# Tuning a nanobody against ClpS

The target is the ATP-dependent Clp protease adapter protein ClpS from Chloroflexota.

Target sequence: MYQTRMSVAHDTDIEKEQATRQDEAIEPRWKVIAHDDPVTTMEFVVRIMVQVFKKPHVFAEAIMWQVHNEGLSVVDTLPKTEAERRVKIATMAARLEGFPFRFTLEPAD

Starting nanobody, numbered sequentially rather than by an antibody scheme: QLQLVESGGGLVQAGGSMRLSCAASRNIVRYTMGWHRQAPGKQRELVAKIGYRSIEYADSVKGRFTISRDNTKNTVYLQMNSLKVEDTAVYYCAAKDIVTEKDYWGQGTQVTVSS

Folding the sequences together gives this model.
Amino acid sequence: MYQTRMSVAHDTDIEKEQATRQDEAIEPRWKVIAHDDPVTTMEFVVRIMVQVFKKPHVFAEAIMWQVHNEGLSVVDTLPKTEAERRVKIATMAARLEGFPFRFTLEPAD
Amino acid sequence: QLQLVESGGGLVQAGGSMRLSCAASRNIVRYTMGWHRQAPGKQRELVAKIGYRSIEYADSVKGRFTISRDNTKNTVYLQMNSLKVEDTAVYYCAAKDIVTEKDYWGQGTQVTVSS
């Protein structure tokens, strides 16, 4: 049977994402926790969840509502290095827009 | 480990009021806090729970009981008004950690409502 492979951006993104997941499985996993504050807008929270944490919009909205209703939400569980990297990006984006939006990290175990 | 200690229970006449307190051993902001009760021969039932922005009451206590929390004192309260004999039970403070989903329980405090 002849197998056809398309070398497009989608295939490259899939291989990159698979390699990232393999690296994530090697490192200890940590929970990324987002915290409510009285200044950060709901729209900004959703945008960060989509853009930085790669959440589908429905899940990003659910996280935003949990932050609002419960004061915090577990955004993701990631290897520590990746969790720190994404938190840094999200925190910088928040400060650039004048928001005190903040994250904490804790071991998943 | 979160520890919960209830206080304020005792004997009260029907129609009276009583306030229960639940002291927590650490900050409670990340916990959904609540009160449950267990009357003799019955299963434990939810009385009230309070999250960050949410409050829920059992139908049997709506309008008579008020739950509140003071995060600066790590304390949860249950104000019980218009008490009925049917409110006689052991009252337990409970907490659910929003992050880990683990439950924690106090030892309970007796509330006895006499006619």

All structures and binding effects here are computed, not measured, and may be mistaken.

## The CDR2 and CDR1 contacts

Suppose R53Y is introduced into the binder. What happens to its binding? It is predicted to weaken sharply. Arg53, in CDR2, forms a salt bridge with the target's Asp36, rests against His68 and Asn69, and hydrogen-bonds to both of their backbones. The tyrosine variant cannot be placed reliably, so its contacts are unknown, but the large, uncharged ring may fit this polar network poorly. The starting design remains the parent, the best design so far.

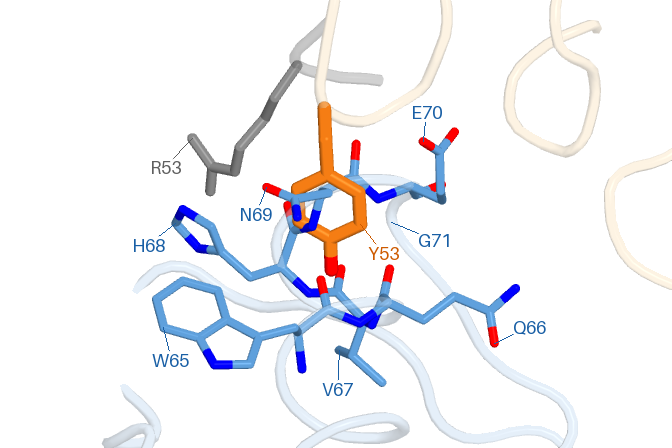
R53Y laid onto the parent's pose, with the old side chain gray, the new one orange, and target residues Trp65 through Gly71 blue. In every panel, a dashed line is a polar contact in that particular model; the description keeps to bonds found in a majority of the models.

Does pairing Y52R with R53H strengthen, weaken or preserve binding? It roughly preserves it, by this estimate. In CDR2, Tyr52 hydrogen-bonds to the target's Asp36, and Arg52 makes a salt bridge there instead. His53 gives up its own position's bridge but keeps the backbone bonds to the target's His68 and Asn69, adding another bond to His68. Moving the charge next door may compensate for its loss. Neither mutation is kept.

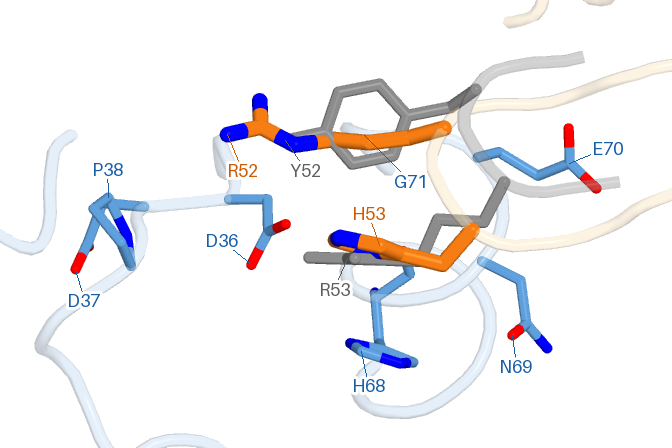
Y52R and R53H with target residues Asp36 through Pro38 and His68 through Gly71.

If your budget covers only variants that improve binding, does R30W qualify? It doesn't; predicted binding falls steeply. Arg30, in CDR1, lies against the target's Leu72 and forms a salt bridge with Glu106. Tryptophan could in principle cover a leucine but offers the glutamate no charge, which may be why no dependable bound structure emerges. Arg30 stays.

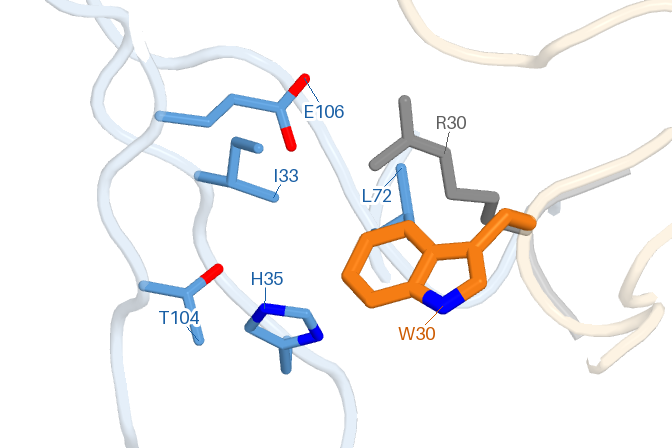
R30W overlaid on the parent's pose, near target residues Ile33, Leu72 and Glu106.

## The CDR3 edge and the His68 contact

What happens if the binder receives T100N? Binding is expected to improve. Thr100, in CDR3, only grazes the target's Lys31, and Asn100 brushes both Lys31 and Asp109. A polar amide is a reasonable neighbor for these charged residues, but such faint contacts do not explain the gain. This variant becomes the parent.

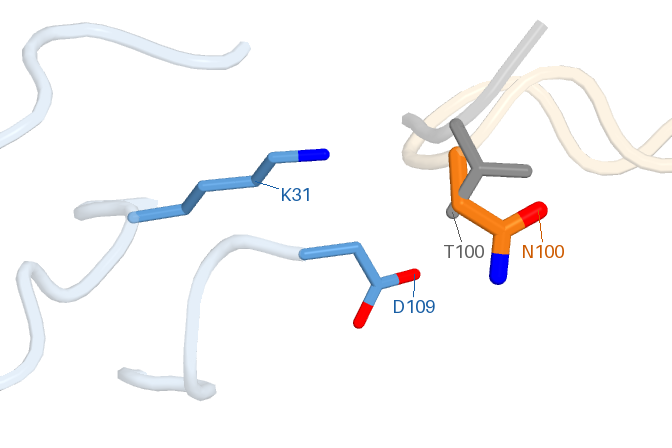
T100N with the target's Lys31 and Asp109.

With Asn100 in place, what is your best estimate for R53Y? In the model, it weakens binding greatly. The binder's Arg53 still ties together the target's Asp36, His68 and Asn69, and with tyrosine there is again no trustworthy placement. The change in CDR3 apparently does nothing to make this swap tolerable, and the parent stands.

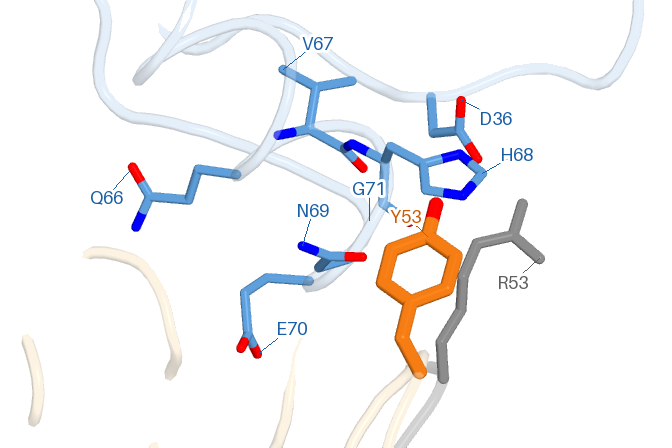
R53Y laid onto the parent's pose, with target residues Asp36 and Gln66 through Gly71.

## Around Glu70 and Asp36

Does T32R earn a place on a shortlist of improvements? It does; predicted binding goes up. Thr32, in CDR1, hardly reaches the target's Glu70, whereas the longer, positively charged Arg32 forms a salt bridge with it. That new pairing plausibly accounts for the gain, and T32R joins T100N in the parent.

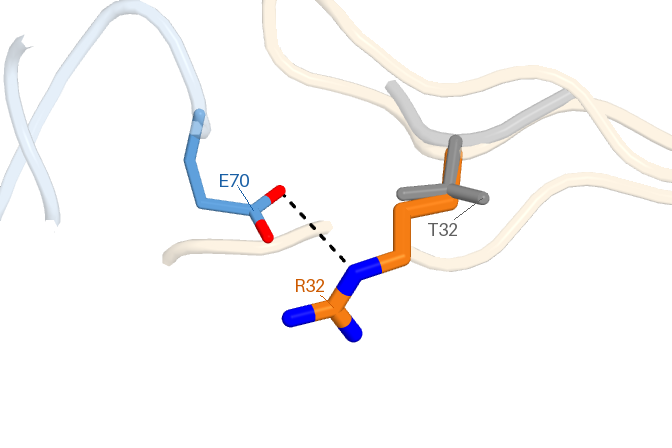
T32R with the target's Glu70.

Suppose R32N and Y52K are introduced together. How does binding respond? It is predicted to improve. The binder's Asn32 rests against the target's Glu70 without arginine's salt bridge. Meanwhile, Lys52 replaces tyrosine's hydrogen bond to the target's Asp36 with a salt bridge, makes a backbone hydrogen bond with Asn69, and stays against Glu70 and Gly71.

Asp36 now has two positive partners, the binder's Lys52 and Arg53. That may outweigh the lost bridge, although this step alone cannot separate the mutations. Both are carried forward.

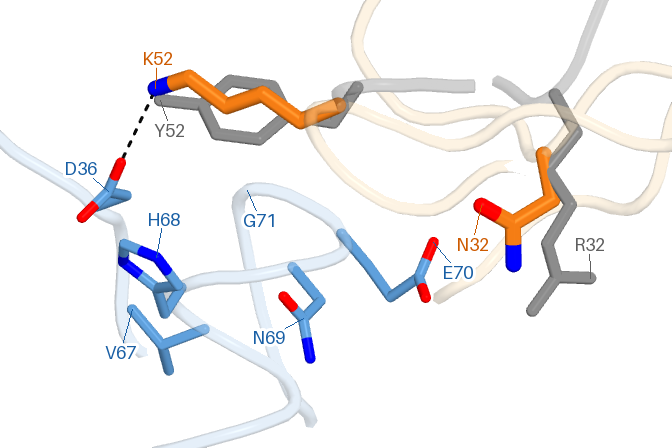
Y52K and R32N with target residues Asp36 and Val67 through Gly71.

Would you expect G51H to strengthen, weaken or preserve binding? It weakens it severely, by this estimate. Gly51, in CDR2, sits just within reach of the target's Asn69, and the histidine variant has no convincing bound arrangement. Glycine takes little room and permits unusual backbone angles, so a ring here may crowd the interface or distort the loop. Gly51 stays.

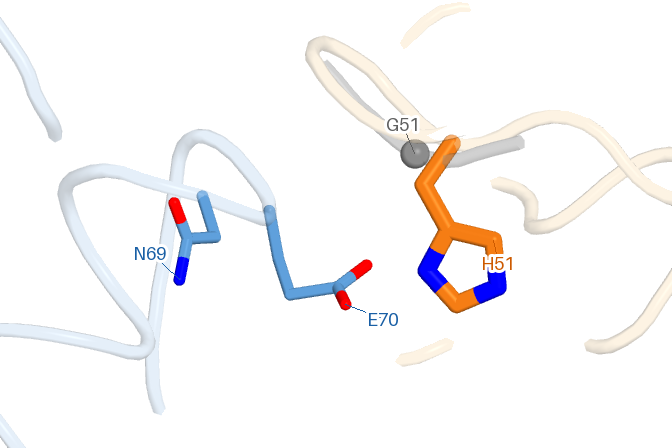
G51H with the target's Asn69 and Glu70.

If only stronger binders are worth making, does N32F with V99I qualify? It doesn't; computed binding goes down. Phe32 lies against the target's Glu70 as asparagine does, but presents a nonpolar ring to a charge. In CDR3, Ile99 keeps valine's backbone hydrogen bond to the target's Lys31 and its contacts with Ile33, Val74 and Glu106, and adds Leu72.

Elsewhere, the binder's Lys52 gains a backbone hydrogen bond to the target's Glu70 but loses its links to Asp36, Asn69 and Gly71. That disruption may explain the decline, though neither mutation can be singled out. Both are dropped.

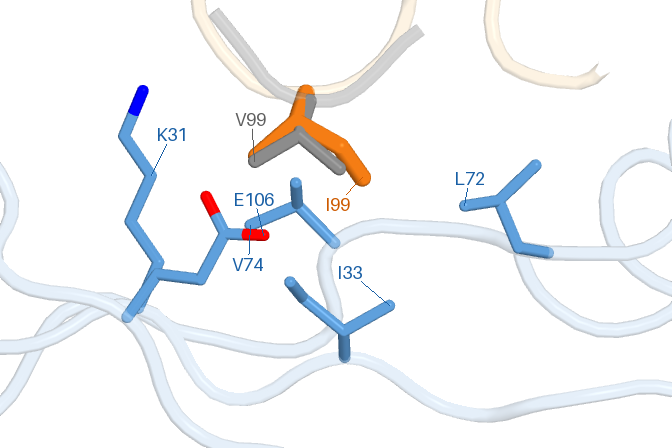
V99I with target residues Lys31, Ile33, Leu72, Val74 and Glu106.

What would K52H do to binding? The prediction is that it weakens. His52 retains the backbone bond with the target's Asn69 and the contacts with Glu70 and Gly71, but meets Asp36 with a hydrogen bond in place of lysine's salt bridge. Histidine is mostly uncharged at neutral pH, which suggests that a full positive charge matters here. The parent keeps Lys52.

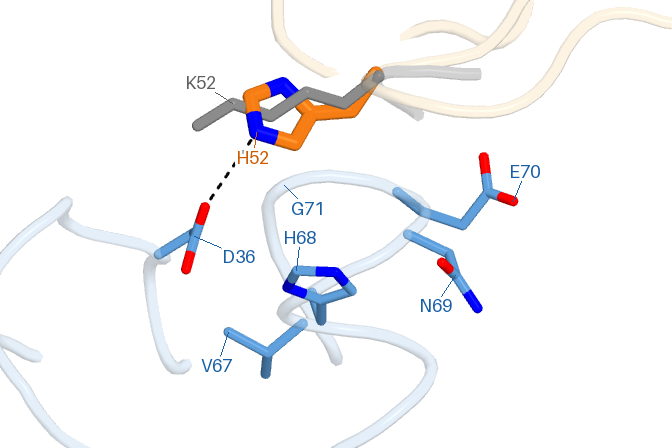
K52H with target residues Asp36 and Val67 through Gly71.

How would you estimate the combined effect of N32T and N100T? Modelled binding is about the same. Thr32 hydrogen-bonds to the target's Glu70, where asparagine simply rests against it, and either residue at binder position 100 only skims the target's Lys31. The parent is unchanged.

Notice that this variant differs from the starting nanobody only by Y52K. Since it matches the improved parent, Lys52 appears able to deliver most of the predicted gain so far by itself.

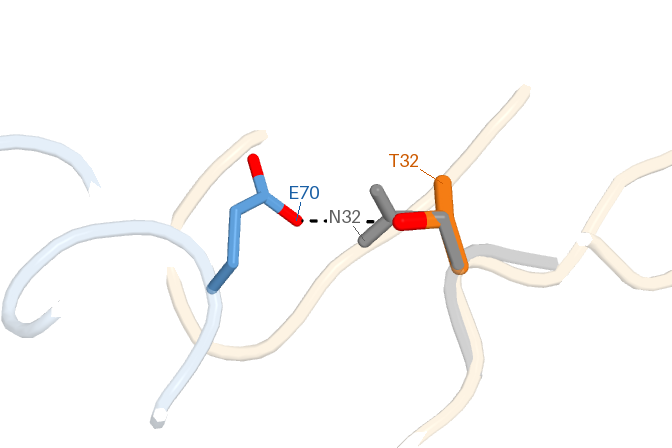
N32T with the target's Glu70.

## CDR3 beside Leu72

On a budget reserved for improvements, does S54T with I98G make the cut? No; predicted binding drops a long way. Ser54, in CDR2, is only loosely in touch with the target's Asn69 and Glu70, while Ile98, in CDR3, sits against Glu70 and Leu72. The double mutant cannot be positioned with confidence. Losing isoleucine's hydrophobic side chain and loosening the loop is a plausible cause, but S54T may contribute too. Neither is kept.

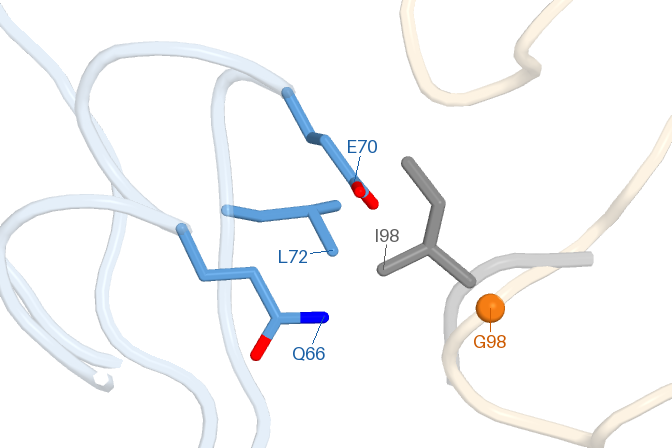
I98G with target residues Gln66, Glu70 and Leu72.

Suppose I98Y is made on its own. What follows? Binding is expected to weaken. Tyr98 keeps isoleucine's contact with the target's Glu70 but loses Leu72. The binder's Val99 now reaches that leucine, and its Asn100 gains a hydrogen bond to the target's Lys31, apparently without making up the difference. A compact aliphatic side chain seems to suit this spot better than a long aromatic one, and Ile98 stays.

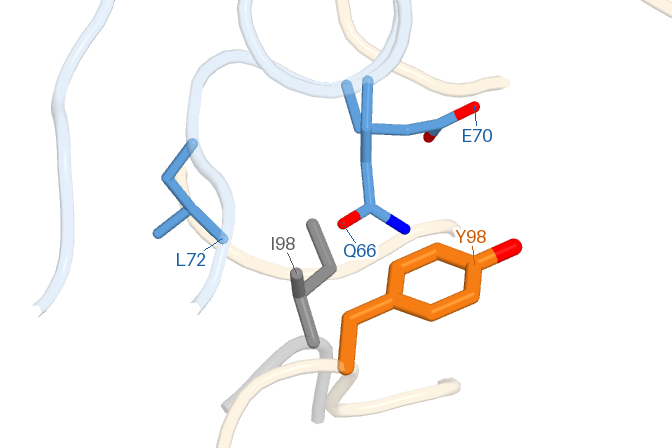
I98Y with target residues Gln66, Glu70 and Leu72.

## Facing Asp36, Glu106 and Lys31

Does R53K strengthen, weaken or preserve binding? It weakens it greatly, by this estimate. Lys53 retains the salt bridge to the target's Asp36, but loses arginine's packing against His68 and the hydrogen bonds to the backbones of His68 and Asn69. Charge alone therefore seems insufficient. Arginine's broad, flat tip can engage several partners at once, which may also hold the loop in place. Arg53 stays.

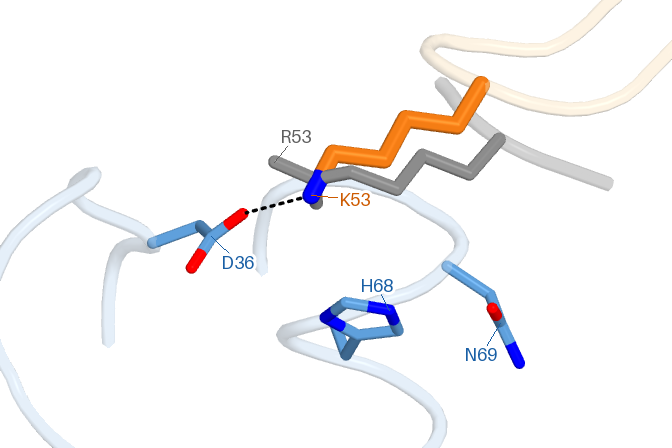
R53K with target residues Asp36, His68 and Asn69.

If you can pay only for better binders, does R30N qualify? It doesn't; computed binding is far weaker. Asn30 still touches the target's Leu72 but lacks arginine's salt bridge to Glu106. A new hydrogen bond from the binder's Asn100 to the target's Lys31 does not rescue it. Because the leucine contact survives, the missing charge pair is the likeliest cause. The parent keeps Arg30.

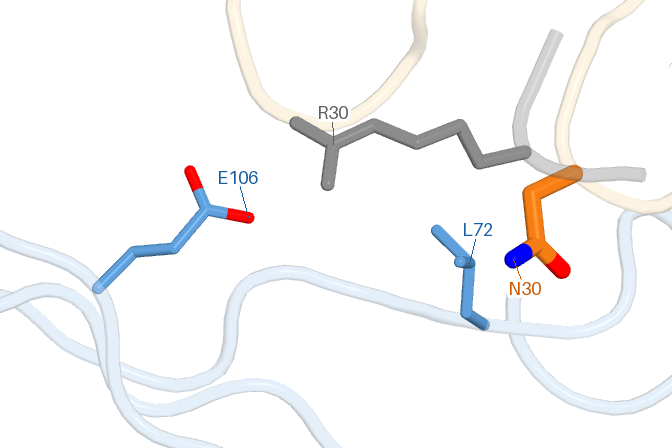
R30N with the target's Leu72 and Glu106.

What happens when N100T is introduced alone? Little change in binding is predicted. The binder's Asn100 grazes the target's Lys31, and Thr100 grazes Lys31 and Glu106. Asparagine's earlier advantage does not show in this background, and the contacts do not say why. The parent keeps Asn100.

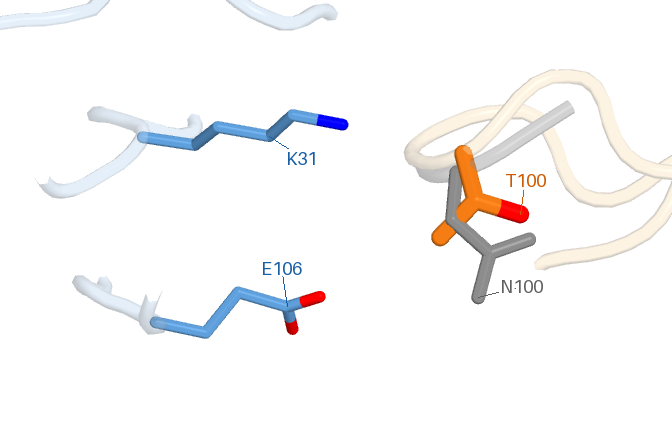
N100T with the target's Lys31 and Glu106.

## The whole interface

The best design overall carries T32N, Y52K and T100N. Its predicted binding is far better than the starting nanobody's, and its interface is modelled with moderate confidence.

Final sequence: QLQLVESGGGLVQAGGSMRLSCAASRNIVRYNMGWHRQAPGKQRELVAKIGKRSIEYADSVKGRFTISRDNTKNTVYLQMNSLKVEDTAVYYCAAKDIVNEKDYWGQGTQVTVSS

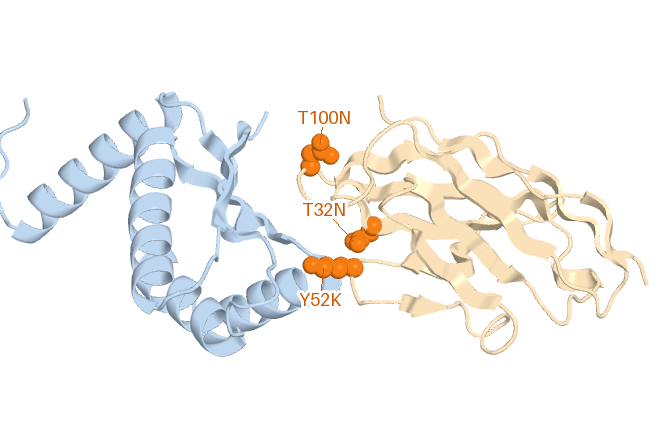
The final complex, with the target pale blue, the binder pale orange, and the side chains that differ from the start as orange spheres.

Against this face of ClpS, the predictions favor positive side chains placed at acidic residues. The binder's Lys52 and Arg53 share the target's Asp36, while its Arg30 pairs with the target's Glu106. Position 53 also appears to need hydrogen bonds to the target's backbone at His68 and Asn69. Arginine supplies them, as does histidine when accompanied by Arg52.

In CDR3, the predictions favor keeping compact hydrophobic residues: Ile98 against the target's Leu72 and Glu70, and Val99 against Ile33 and Val74, though Val99 is never changed alone. Binder positions 32 and 100 are more forgiving, and accept either asparagine or threonine once Lys52 is present.

The changes to avoid, by these predictions, are an uncharged residue at binder position 30, histidine in place of Gly51 or Lys52, tyrosine or lysine at 53, and tyrosine at 98. The pairs N32F with V99I and S54T with I98G are also disfavored.